Biochemist: A tyrosine lies on one strand of this site, close to a leucine. It belongs to our target, an FHA domain-containing protein from Cyanobacteriota.

The target sequence is: MNETSNEFPEAVEEQDKLASSATEPSTNLQNSTPYLLHIQTGEPITLPDNQAAITLGKPNNSAPPDVDLSDLQDSAIISRQHAKIHIETDTYYIEDLGSSNGTYVNNYSVPKAERYEIASGDVIALGKEDKVTFIFKLP

The starting minibinder is: NEEEVLAEKGDARLTLRDGEVTIRFADYSMTVPVEDEEDVRFIKREFEKAVERYSPDKAEAMLYYVREKLMIYFRKKRQ

Backbone model:
Amino acid sequence: MNETSNEFPEAVEEQDKLASSATEPSTNLQNSTPYLLHIQTGEPITLPDNQAAITLGKPNNSAPPDVDLSDLQDSAIISRQHAKIHIETDTYYIEDLGSSNGTYVNNYSVPKAERYEIASGDVIALGKEDKVTFIFKLP
Amino acid sequence: NEEEVLAEKGDARLTLRDGEVTIRFADYSMTVPVEDEEDVRFIKREFEKAVERYSPDKAEAMLYYVREKLMIYFRKKRQ
Repeated sequence: MNETSNEFPEAVEEQDKLASSATEPSTNLQNSTPYLLHIQTGEPITLPDNQAAITLGKPNNSAPPDVDLSDLQDSAIISRQHAKIHIETDTYYIEDLGSSNGTYVNNYSVPKAERYEIASGDVIALGKEDKVTFIFKLP
Repeated sequence: NEEEVLAEKGDARLTLRDGEVTIRFADYSMTVPVEDEEDVRFIKREFEKAVERYSPDKAEAMLYYVREKLMIYFRKKRQ
């Protein structure tokens, strides 16, 4: 009679429990905006909230990315078209756009050109060795 | 049970209570279960590094800096 199962993937639980243990101050409801907290500098980078897709990378001759990371100290490991954050209603995804050094979410290597769901508090790394890491944050 | 203050500087505070360490930077905090003194020493070291690394108004970054170090530490320890 008990055919319903509530089991979730075990590999995600251990790391996500520590990641979700943080307590933050309440934010007011005015102008809540998603951001990337750049761990190496402690500086927040506000994500545009008026578009369904946000590109991360560095400028080229054609067009700049939505989030220009060229001023970061280790920006050499960041591709010009590195990653894209997709916004679908209340769900966010990240996609690697064919980067040279990869895109990682909580140390998982995101497959190229596939949307990978992200949540507030997730660690996004552009490249290996923890040189460029962000915390994805929803207020 | 008694709360023990392990470290404190300004709005940053590290405490131990009932086998759990609470890491606080201003209004940001997290609580981590610990199994032995090695865990406590590691957390205290990373807390002190975070306080030194960032200016005092970067409490969110301090907490997530420490969280990252703890995630790596506990993953390795429990392999």

How do they meet?

Structural biologist: The binder's second helix lies across the target's strands, with binder Glu60 hydrogen-bonded to that tyrosine, Tyr35. The binder's fourth strand runs alongside target Thr23. All structures and binding changes here are computed, with none measured.

Biochemist: What happens to a binder mutant with V32L, R53L and A61M?

Structural biologist: It ranks far worse, with no reliable pose. Val32 only grazes target Leu18, but Arg53 hydrogen-bonds to the backbone of target Gln40, and Ala61 rests against target Leu37 and Gly42. Methionine may crowd that spot, though the effects can't be separated.

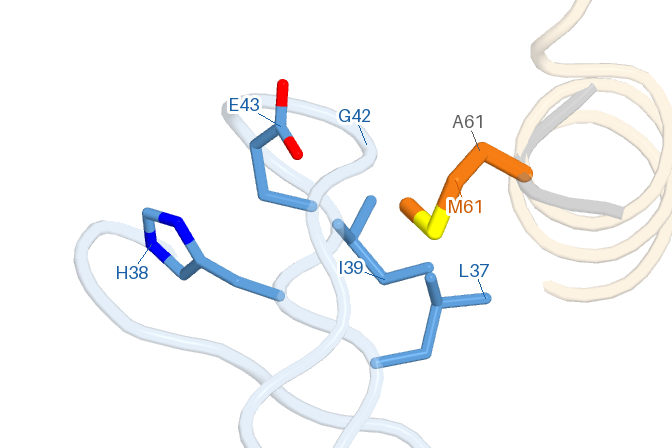
A61M on the earlier pose near target Leu37 and Gly42, with the old side chain gray, the new orange and target residues blue. Here and below, any dashes link polar atoms that lie close in one sampled model; a bond that most other predictions lack is treated as absent in the text.

Biochemist: And Y28T alone?

Structural biologist: Predicted binding is greatly reduced, and the binder's placement becomes uncertain. Tyr28, on the fourth strand, lies against target Glu24 and Pro25. Aromatic rings stack well on proline, and threonine probably covers too little.

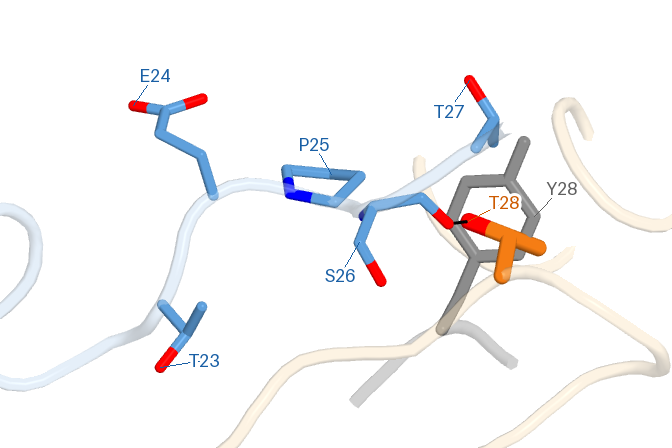
Y28T near target Glu24 and Pro25.

Biochemist: What about R53E with E68M?

Structural biologist: The pair is predicted to be very harmful, leaving no trustworthy complex. Glutamate in the first helix cannot donate Arg53's hydrogen bond to target Gln40. Methionine would seem compatible with target Val123, which Glu68 touches, but neither replacement is isolated.

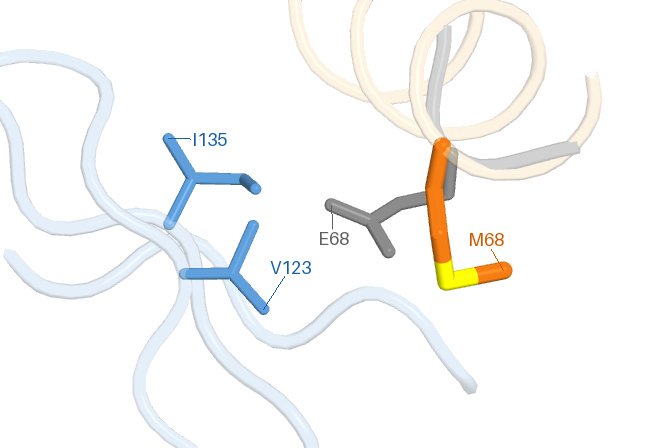
E68M on the earlier pose near target Val123 and Ile135.

Biochemist: How does Y54L fare?

Structural biologist: Far worse in the ranking, without a dependable pose. From its loop, Tyr54 hydrogen-bonds to the backbone of target Ile39 and leans on target Gly42. Leucine has neither hydroxyl nor flat ring, and either loss could matter.

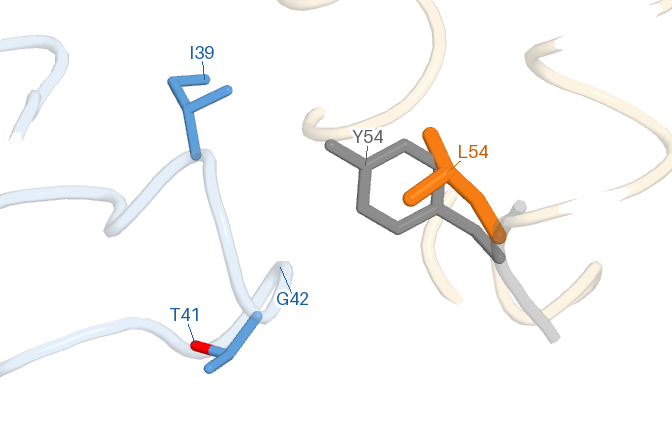
Y54L on the earlier pose near target Ile39 and Gly42.

Biochemist: Take E60D, Y64M and E68K, all in the second helix.

Structural biologist: Predicted binding falls steeply, and no clear arrangement emerges. Glu60 reaches target Tyr35 and Lys137, which shorter aspartate may not manage. Methionine gives up Tyr64's hydrogen bonds to target Glu24 and Lys137, while lysine reverses the charge beside target Val123. Any could contribute.

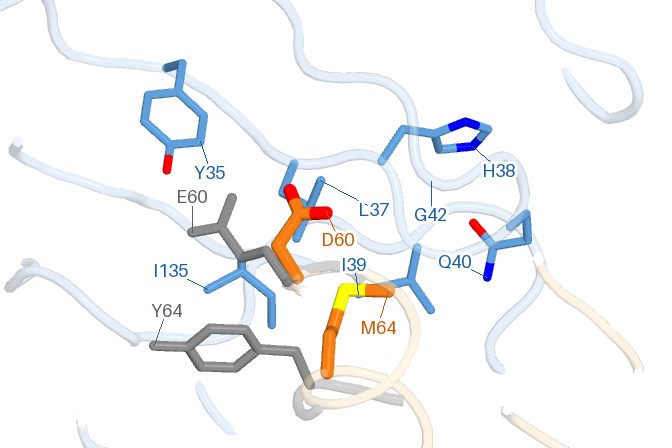
Y64M and E60D on the earlier pose near target Tyr35, Leu37 and Ile135.

Biochemist: What do V32Y, K58L and R67H do?

Structural biologist: This mutant ranks much worse and has no convincing pose. Leucine removes Lys58's salt bridge with target Glu43, and histidine may be too short for Arg67's hydrogen bond to the backbone of target Gly121. Tyrosine also adds bulk near target Leu18.

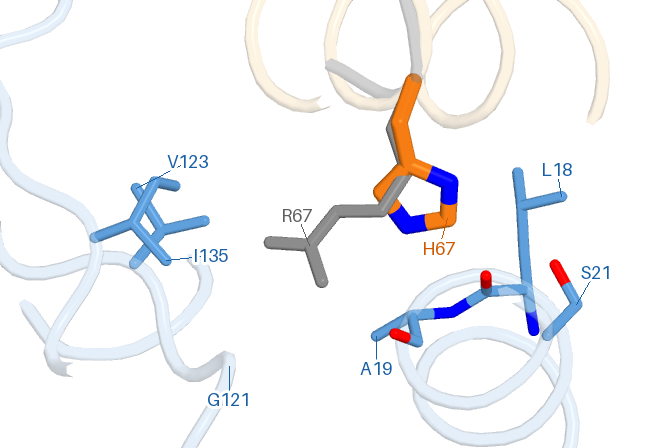
R67H on the earlier pose near target Leu18, Ala19 and Gly121.

Biochemist: And S29M, M30A and R53W?

Structural biologist: They are predicted to be strongly harmful, with the docking unresolved. Ser29 pairs with target Thr23 through the backbone, which methionine could in principle preserve. Likelier costs are losing Met30's contact with target Leu18 and Ala22, or Arg53's bond to target Gln40.

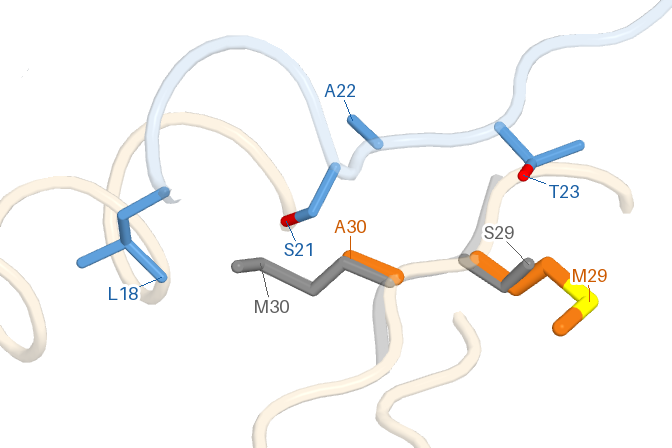
S29M and M30A on the earlier pose near target Leu18, Ala22 and Thr23.

Biochemist: What comes of F74A?

Structural biologist: Predicted binding is improved, making this the best design so far. Phe74, in the second helix, only brushes target Glu14, whereas alanine settles against target Leu18 as the pose shifts. Binder Asp27 and Tyr28 move from target Pro25 to Thr27, and Asp27 also meets target Leu29. The gain may come from this repositioning.

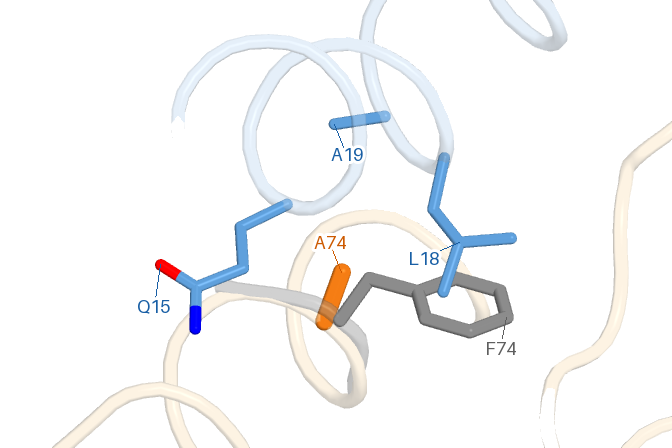
F74A near target Gln15 and Leu18, with the old binder laid onto the new pose.

Biochemist: Keeping Ala74, what about D27N and Y54E?

Structural biologist: The mutant ranks far worse, and its pose is indeterminate. Asparagine could plausibly keep Asp27's backbone bond to target Thr27. I suspect the glutamate more, since it puts a charge where Tyr54's ring covers target Ile39, Thr41 and Gly42.

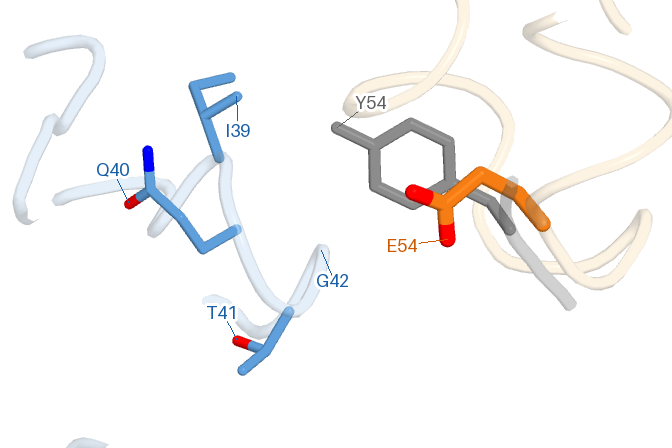
Y54E on the earlier pose near target Ile39, Thr41 and Gly42.

Biochemist: How about E68Y and R78Q?

Structural biologist: They are predicted to be helpful, and both carry forward. Where Glu68 touches just target Val123, tyrosine also covers target Thr133 and Asp130, hydrogen-bonding to the latter. Position 78 merely trades a glancing contact with target Glu14 for one with Gln15.

In the shifted pose, binder Lys69 forms a salt bridge with target Asp130 and Met71 meets target Asn106 and Val123, though contacts with target Leu29 lapse. Swapping an acid for a ring near Asp130 is the likely benefit, but it isn't tested alone.

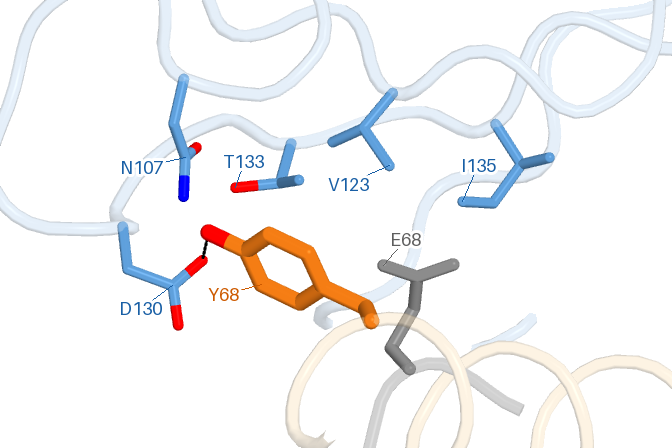
E68Y near target Val123, Asp130 and Thr133.

Biochemist: What does A61I do to that design?

Structural biologist: It sharply reduces predicted binding. Ala61 sits against target Gly42. Isoleucine additionally touches target Leu37 and Ile39, but the binder adopts a different pose. The helix probably needs a small residue to lie close, which would fit the methionine mutant too.

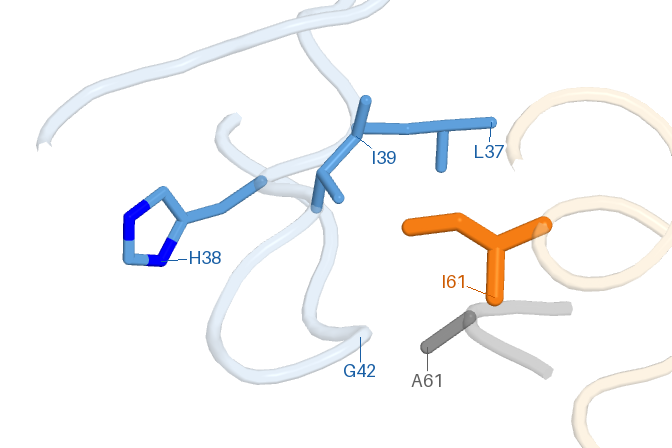
A61I near target Leu37, Ile39 and Gly42.

Biochemist: And R53V with R75E?

Structural biologist: That ranks far below the best design so far. The pose changes, and position 53 makes only faint contact before or after. Arg75, late in the second helix, lies on target Tyr108, while glutamate just skims target Asn107. Losing a cation against an aromatic ring may be the cost.

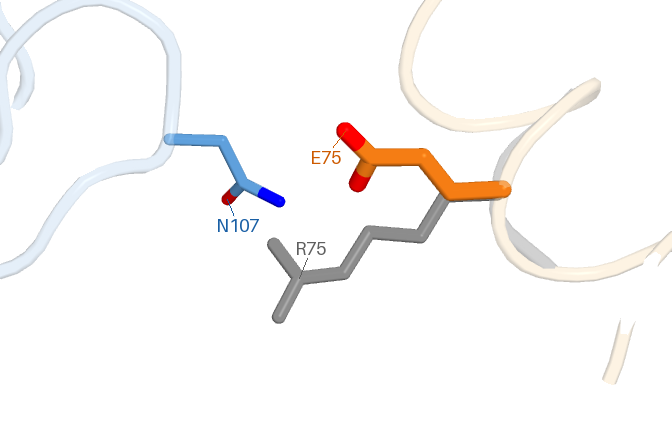
R75E near target Asn107, with the old binder laid onto the new pose.

Biochemist: What about R67L, M71Q and R75Y?

Structural biologist: Predicted binding is much reduced. Leucine loses Arg67's bond to target Gly121, glutamine leaves target Asn106 and Val123 for Ala19, and tyrosine abandons target Tyr108. Gains elsewhere, including binder Arg53 bonding to target Gln40 again, apparently don't compensate.

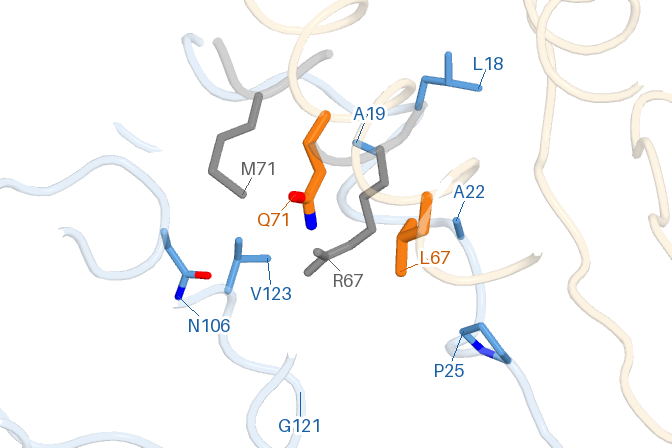
M71Q and R67L near target Ala19, Asn106, Gly121 and Val123.

Biochemist: How do E20V, S29T and A74F turn out?

Structural biologist: The mutant ranks better and becomes the best design so far. With a shift in pose, Thr29 regains the backbone hydrogen bond to target Thr23, which Ser29 by now hardly contacts. Binder Asp27 returns to target Pro25, and Tyr28 to target Glu24.

Threonine favors strands, which may steady the pairing, but the credit can't be assigned. Position 20, on the third strand, has no lasting target contact either way. The restored Phe74 only grazes target Leu18, so alanine there isn't essential.

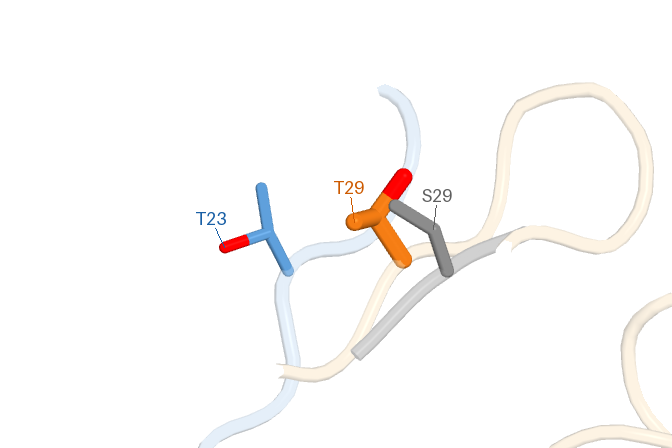
S29T beside target Thr23.

Biochemist: And E2P?

Structural biologist: It is predicted to be harmless, ranking about the same, and isn't kept. Neither residue in this terminal loop steadily touches the target, though binder Met30 picks up target Leu18.

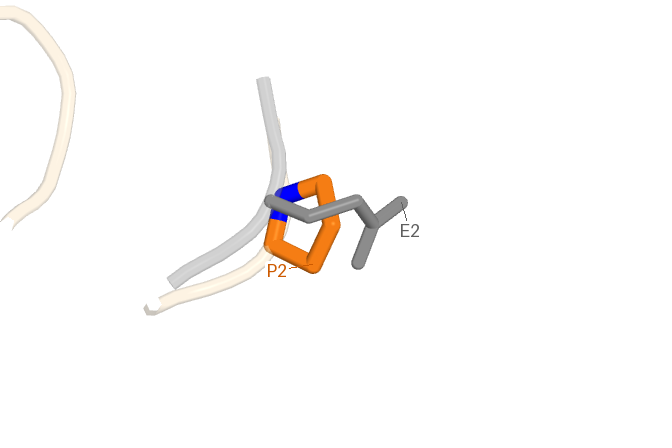
E2P, with the old binder laid onto the new pose and no target residue close enough to draw.

Biochemist: What happens with R53K, Y64R and Q78N?

Structural biologist: Predicted binding drops heavily, with no credible pose. Positions 53 and 78 contribute little contact, so suspicion falls on replacing Tyr64. Its ring lies against target Glu24, Ile135 and Lys137, and arginine would bring a positive charge beside that lysine.

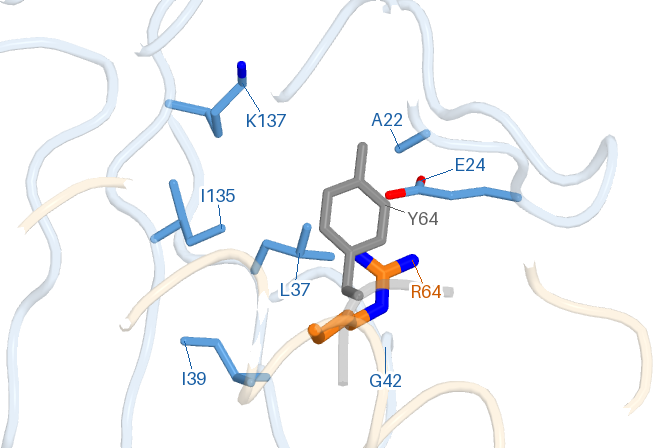
Y64R near target Glu24, Ile135 and Lys137.

Biochemist: And D27F with Y64P?

Structural biologist: They are predicted to be very harmful, and no pose is well supported. Phenylalanine replaces Asp27 beside target Pro25, with unknown effect. Proline removes Tyr64's ring and hydrogen bonds, and probably distorts the helix.

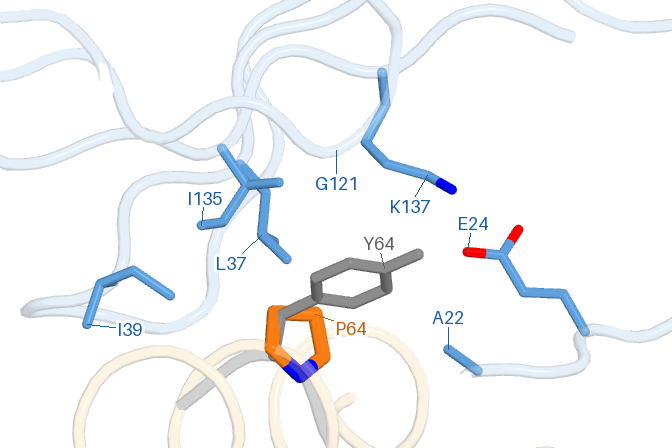
Y64P on the earlier pose near target Glu24, Ile135 and Lys137.

Biochemist: Which design ranks best overall?

Structural biologist: The one carrying E20V, S29T, E68Y and R78Q, with Phe74 restored. It ranks far better than the start, and its interface is confidently predicted.

Its sequence is: NEEEVLAEKGDARLTLRDGVVTIRFADYTMTVPVEDEEDVRFIKREFEKAVERYSPDKAEAMLYYVRYKLMIYFRKKQQ

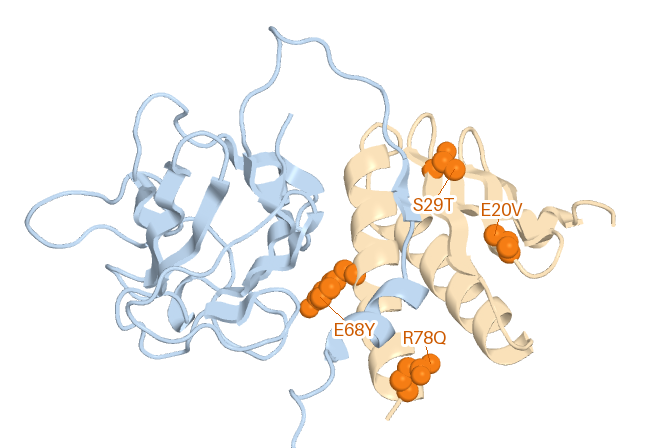
The final complex, with the target pale blue, the binder pale orange and side chains that differ from the start as orange spheres.

Biochemist: So what does this target want from a binder?

Structural biologist: The predictions favor tyrosine at binder position 28 over target Pro25, tyrosine at 54 against the target's Ile39 loop, and small alanine at 61 beside target Gly42. Single replacements support those choices.

With less direct evidence, they favor Tyr64 between target Glu24 and Lys137, Tyr68 across target Val123 and Asp130, and a strand whose Thr29 and Thr31 pair with target Thr23 and Ser21. Long polar side chains complete the interface: binder Lys58, Glu60, Arg67 and Lys69 reach target Glu43, Tyr35, Gly121 and Asp130, respectively. Binder Met71 covers target Val123, while Arg75 lies on target Tyr108 and forms a salt bridge with target Asp16.

The predictions argue against bulk at 61, stripping the rings from 28, 54 or 64, and probably an acid at 75.